Engineer: The target is a PTS system fructose IIA component family protein from Bacilli.

Target sequence: MIGMILCGHGNFASGMYSAIKLIAGEQEDFATVDFSAGMSSEELKEQLLVQIAKTENGNGVVIFTDIPGGTPFNQAVLLSTENESVKIVSGTNLPLLLESSFKRDLSLTEFVSQALKSGAEGLKTFKIKETEPIREDSFGI

Starting minibinder: NNAEERELRLYKRQVTRRLERVEAGEKITRTKLQIMLIKIKLAGEIDPEAGAKLLKRAAEVLEAHQ

Computed backbone of the complex, before any changes:
């Protein structure tokens, strides 16, 4: 099945995994890498390489990052350009991760496409209907 | 244990397949090389003899084909 690596600023990765573990239990071939204060881009790259080696088992691996254009994203992009088995998803939310965790037997290309759809569908709001004006009956005269 | 034996077999298989591709003429990128070397290290942490054998083969294949 496709490997999953979650990587973001501070405790984004470990924090999101704590929620995944609570809802869906422990996950195989799923790793977290926290980009902590004081960590260099090269240190982050080295940690990502180790987790790719541990989680990629012939079916590809996807690195999920918090925001596009941050250091986690930039390092993941660089790794993907040198290894076709590595893909990226960014702007990650919890619905995206949970839905993706059930679809790890898809092809790598379809898995990424479905992950993006799940993330978008997981963004919702609720609106309270506006109160209609109180309608007064007509006056007599 | 069973989990470690499964991981060791997986690392051996993956490294062997990568080296066979290099022997067949595929160029290896810097990132793929780094990942293969990490897998060899991980295999050696489980079984040092297996890790040493994989490393020796990798060195021989890369010297002959790069």

Analyst: Every structure and binding outcome here is a computational prediction, not a measurement.

Engineer: How would you categorise K to Y at binder position 32?

Analyst: Predicted to reduce affinity. K32, in the binder's second helix, touches target N83 and forms a salt bridge with E84. Tyrosine trades that charge for a bulky ring, and the candidate has no reliable placement.

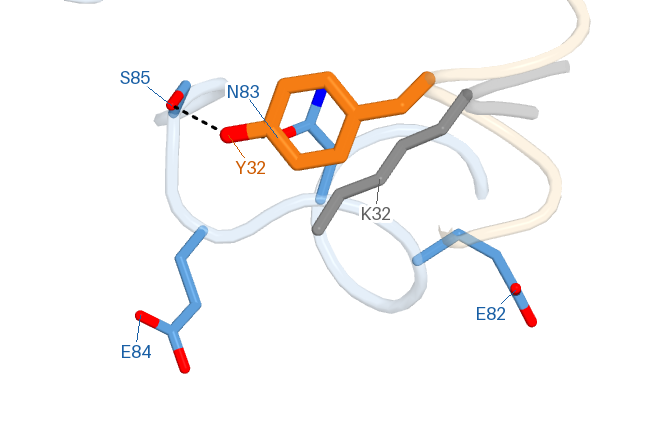
K to Y at position 32 beside target E82, N83 and E84, with the old side chain gray, the new one orange and target residues blue. Here and below, any dashes link polar atoms that lie close in one sampled model; some don't hold up in repeat predictions, and the text doesn't count them.

Engineer: Does Y to D at position 11 make a better binder?

Analyst: No, a worse one is predicted. Y11, in the first helix, only grazes target A53 and K54, so its contacts hardly explain why the docking becomes uncertain with aspartate.

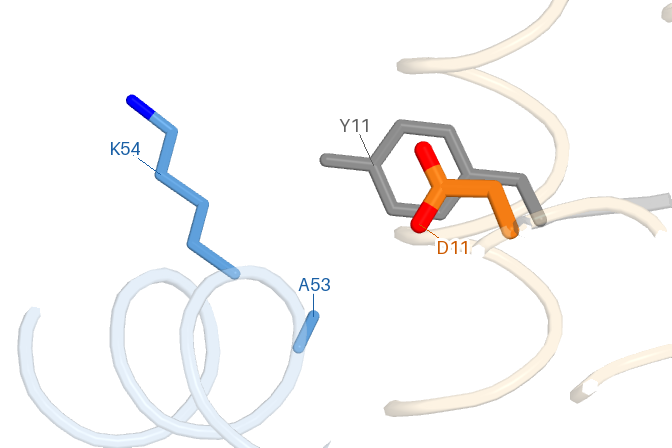
Y to D at position 11, with target A53 and K54.

Engineer: Is I to L at position 38 deleterious?

Analyst: Yes, it is predicted to be. I38, in the second helix, rests against target L49, V50 and A53. Leucine is equally large but branches differently, and no dependable complex emerges, suggesting that shape matters on this hydrophobic patch.

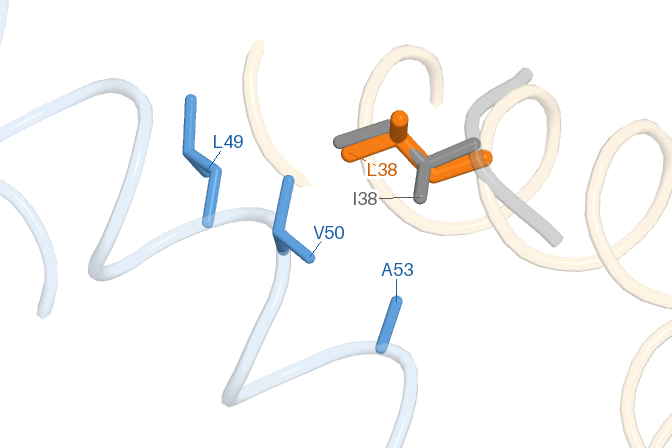
I to L at position 38, with target L49, V50 and A53.

Engineer: Is K to R at position 32 better, worse or the same?

Analyst: Worse, as modelled. Arginine keeps the charge that pairs with target E84, yet its placement is uncertain. Its broader tip may fit poorly beside N83.

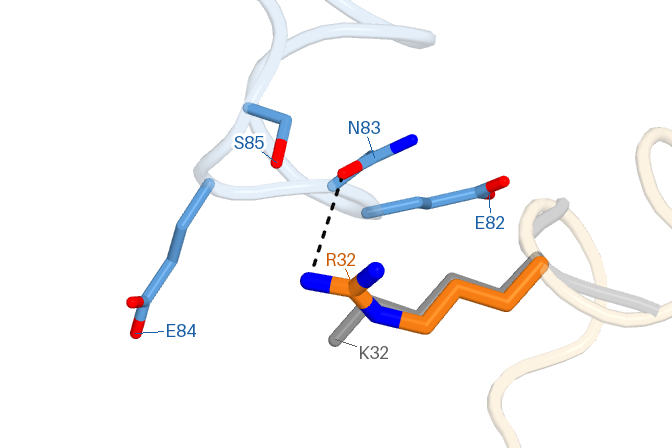
K to R at position 32, with target E82, N83 and E84.

Engineer: Does combining that substitution with I to V at position 38 give the target a stronger partner?

Analyst: No, a weaker one is expected, with no clear binding arrangement. Valine offers less surface to target L49, V50 and A53, but arginine already hurts alone, so valine's share is unknown.

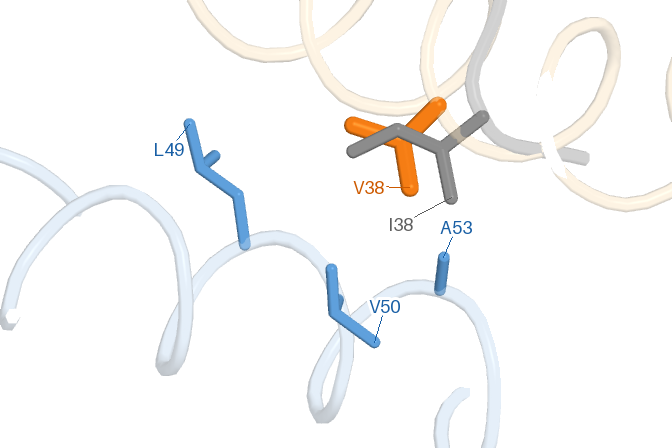
I to V at position 38, with target L49, V50 and A53.

Engineer: Where does L to I at position 10 fall?

Analyst: Roughly neutral for predicted affinity. L10, in the first helix, touches target N57, while isoleucine makes no lasting contact. That contact appears to contribute little, and the working design keeps leucine.

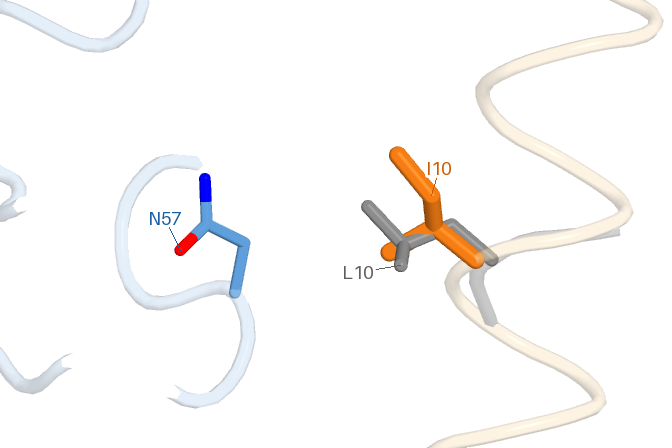
L to I at position 10, with target N57.

Engineer: Does I to Y at position 35 improve the binder?

Analyst: No, it is predicted to be far worse. I35, in the second helix, nestles among target L49, I52 and A53. Tyrosine leaves the docking unresolved, probably because its large, polar-tipped ring crowds this nonpolar site.

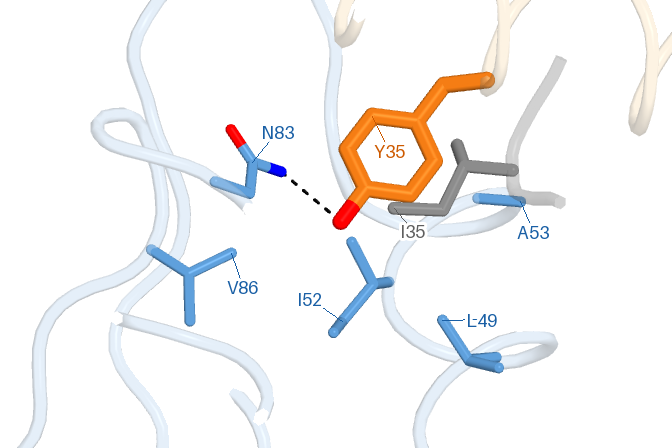
I to Y at position 35, with target L49, I52 and A53.

Engineer: Does T to R at position 29 harm binding?

Analyst: Yes, severely, in the prediction. T29, in the loop before the second helix, hydrogen-bonds to the backbone of target E82. Arginine yields no trustworthy complex; its long side chain probably cannot reproduce that close contact.

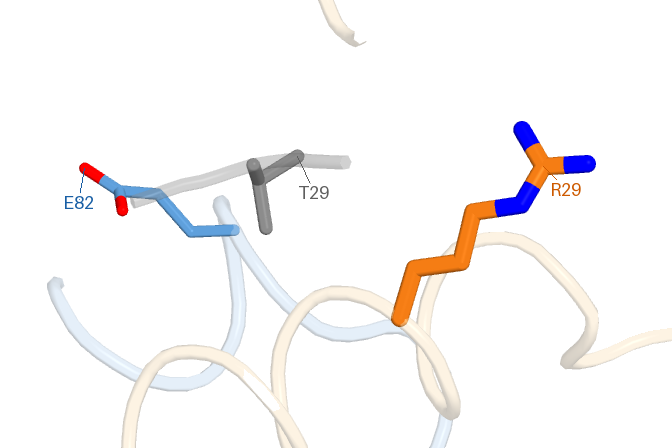
T to R at position 29, laid onto the earlier design's pose, with target E82.

Engineer: How does T to K at position 31 compare with the working design?

Analyst: Far worse, by prediction. T31, early in the second helix, lies against target E82 and hydrogen-bonds to it through both backbone and side chain. Lysine's charge might seem to suit glutamate, but the placement becomes unreliable, perhaps because it is too long.

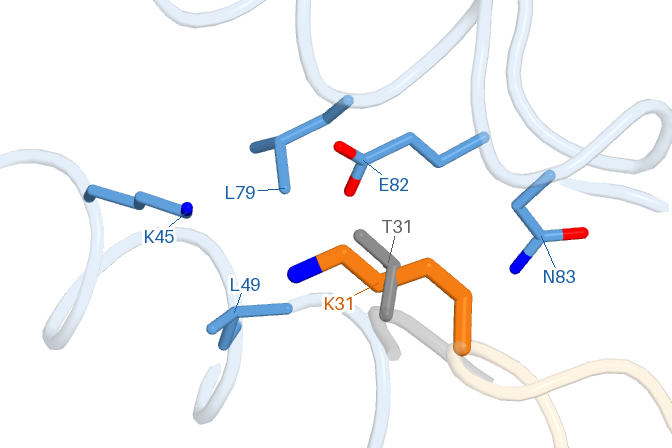
T to K at position 31, with target L49, L79 and E82.

Engineer: Is a candidate with K to D at position 39 a stronger partner?

Analyst: No, a much weaker one is predicted. K39, in the second helix, leans on target A53. Aspartate is shorter and brings negative charge near target E56, which may explain why no convincing complex forms.

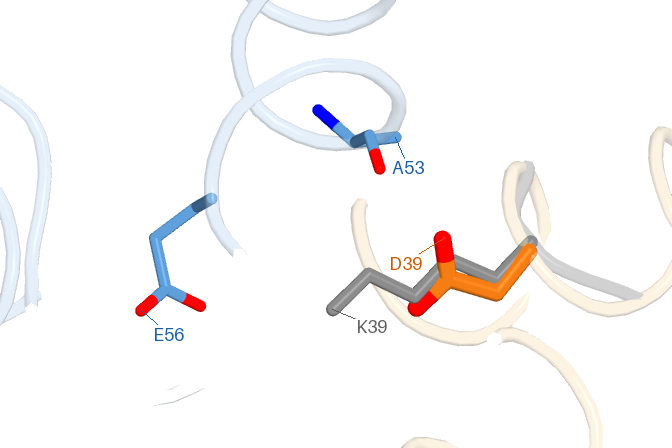
K to D at position 39, laid onto the earlier design's pose, with target A53 and E56.

Engineer: What category fits K to E at position 39?

Analyst: Strongly affinity-reducing, as computed. Glutamate restores some length for reaching target A53, yet the docking stays uncertain. The two acids together suggest that negative charge is unwelcome here.

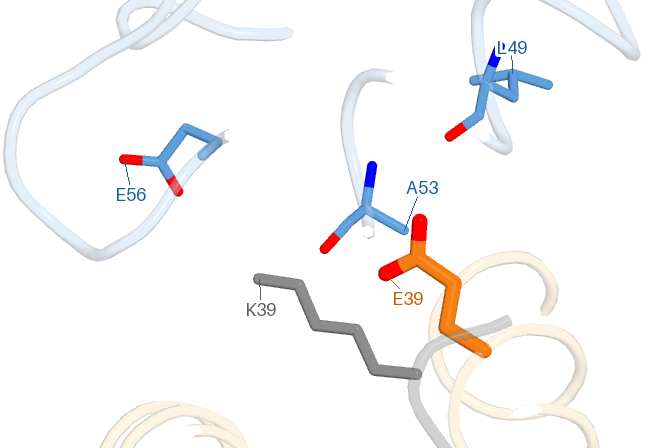
K to E at position 39, laid onto the earlier design's pose, with target A53 and E56.

Engineer: Does K to N at position 32 make a better binder?

Analyst: No, it is predicted to be about the same, so lysine stays. Asparagine loses the salt bridge to target E84 but hydrogen-bonds to N83 and the E82 backbone. These bonds apparently compensate, so fit may matter more than charge here.

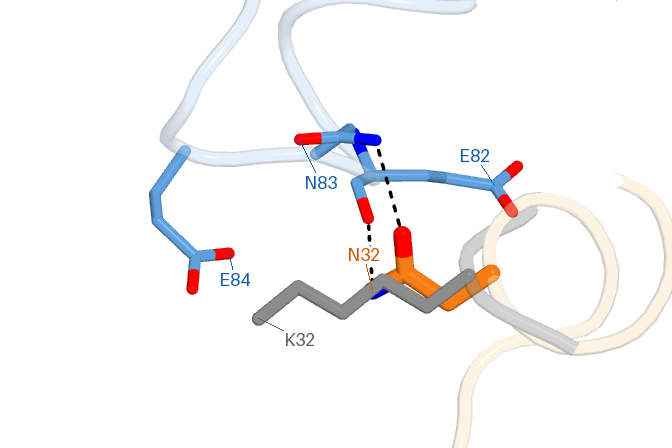
K to N at position 32, with target E82, N83 and E84.

Engineer: Is T to V at position 31 deleterious?

Analyst: No, it is predicted to be advantageous, and it enters the working design. Valine gives up threonine's side-chain hydrogen bond to target E82, but still touches that residue, keeps the backbone bond and adds contact with L79. Replacing a hydroxyl with a methyl probably suits that hydrophobic neighbour without adding bulk.

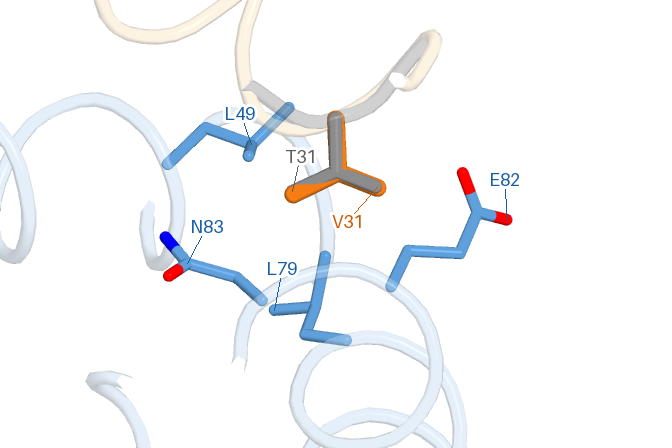
T to V at position 31, with target L79 and E82.

Engineer: Is K to I at position 39 plus L to F at position 42 better, worse or the same?

Analyst: Far worse, as modelled, with no settled placement. K39 meets target A53, and L42, further along the helix, meets K54. The lost charge, the bulkier ring or both could be responsible.

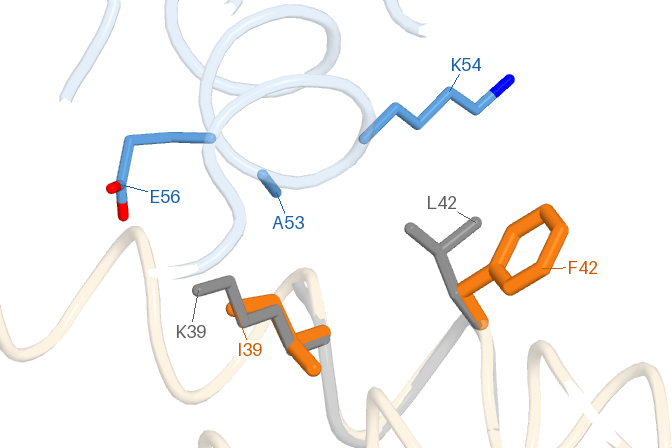
K to I at position 39 and L to F at position 42, laid onto the earlier design's pose, with target A53, K54 and E56.

Engineer: Do A to R at position 3 and Q to M at position 14 make a stronger partner?

Analyst: Yes, a much stronger one is predicted, and both carry forward. In the first helix, Q14's hydrogen bond to the target's E56 backbone gives way to methionine lying against N57 and G58, where its flexibility may help it fit the loop. Position 3 makes no sustained contact before or after. Binder R6 also gains a salt bridge with target D29, and binder K39 gains hydrogen bonds to the A53 and E56 backbones. Neither substitution appears alone, so the credit cannot be divided.

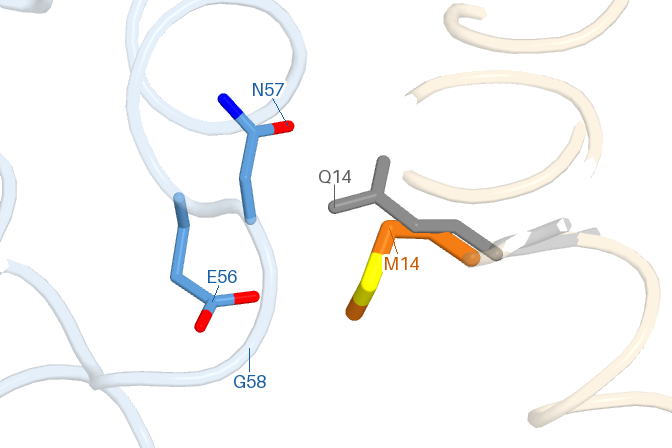
Q to M at position 14, with target E56, N57 and G58.

Engineer: How would you classify K to R at position 39?

Analyst: Predicted to enhance affinity, and it joins the working design. Arginine keeps lysine's contact with target A53 and both backbone hydrogen bonds, while adding a salt bridge to E56. Binder Y11 also settles against target K54. The new charge pairing plausibly helps, and fits the acids' poor showing here.

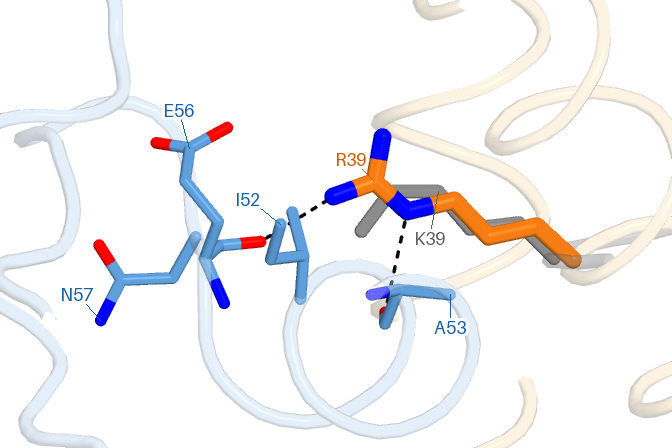
K to R at position 39, with target A53 and E56.

Engineer: Does V to Y at position 31 make a better binder?

Analyst: No, a far worse one is predicted, so valine stays. Tyrosine still touches target L79 and E82, reaches L49 and N83, and hydrogen-bonds to N83. However, the backbone bond to E82 disappears, as does binder T29's close fit against that residue. The ring may wedge this end of the helix away despite its extra contacts.

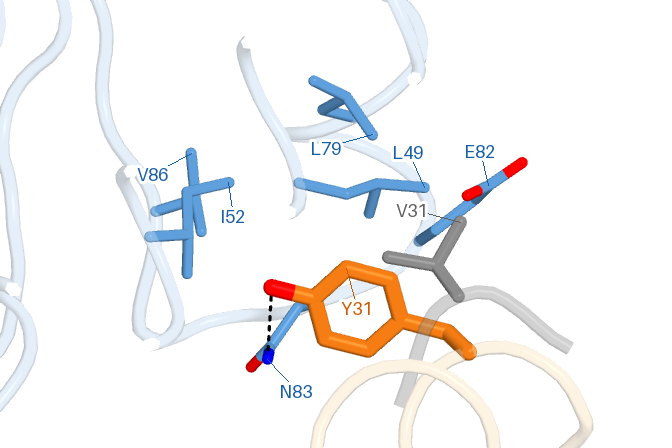
V to Y at position 31, with target L49, L79, E82 and N83.

Engineer: Which design is best overall?

Analyst: The one carrying R3, M14, V31 and R39. Its predicted binding is far better than the start's, with a confidently modelled interface.

Final sequence: NNREERELRLYKRMVTRRLERVEAGEKITRVKLQIMLIRIKLAGEIDPEAGAKLLKRAAEVLEAHQ

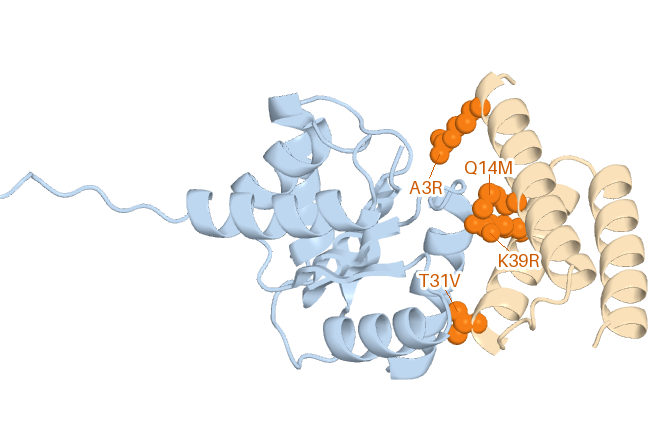
The final complex, with the target pale blue, the binder pale orange and side chains that differ from the start as orange spheres.

Engineer: What does this target want from a binder?

Analyst: The predictions favor a helix laying isoleucines 35 and 38 on the target's hydrophobic patch of L49, V50, I52 and A53, flanked by binder Q34 and L42. Near target E82, they favor compact side chains: threonine at 29 for its hydrogen bond, and valine at 31 to reach L79. Position 32 takes lysine or asparagine, and 39 prefers arginine, which pairs with target E56. On the first helix, they favor keeping Y11, and M14 against the target's loop, though its benefit is seen only alongside R3.

They argue against acids at 11 or 39, tyrosine at 31, 32 or 35, arginine at 29 or 32, lysine at 31, and even leucine at 38.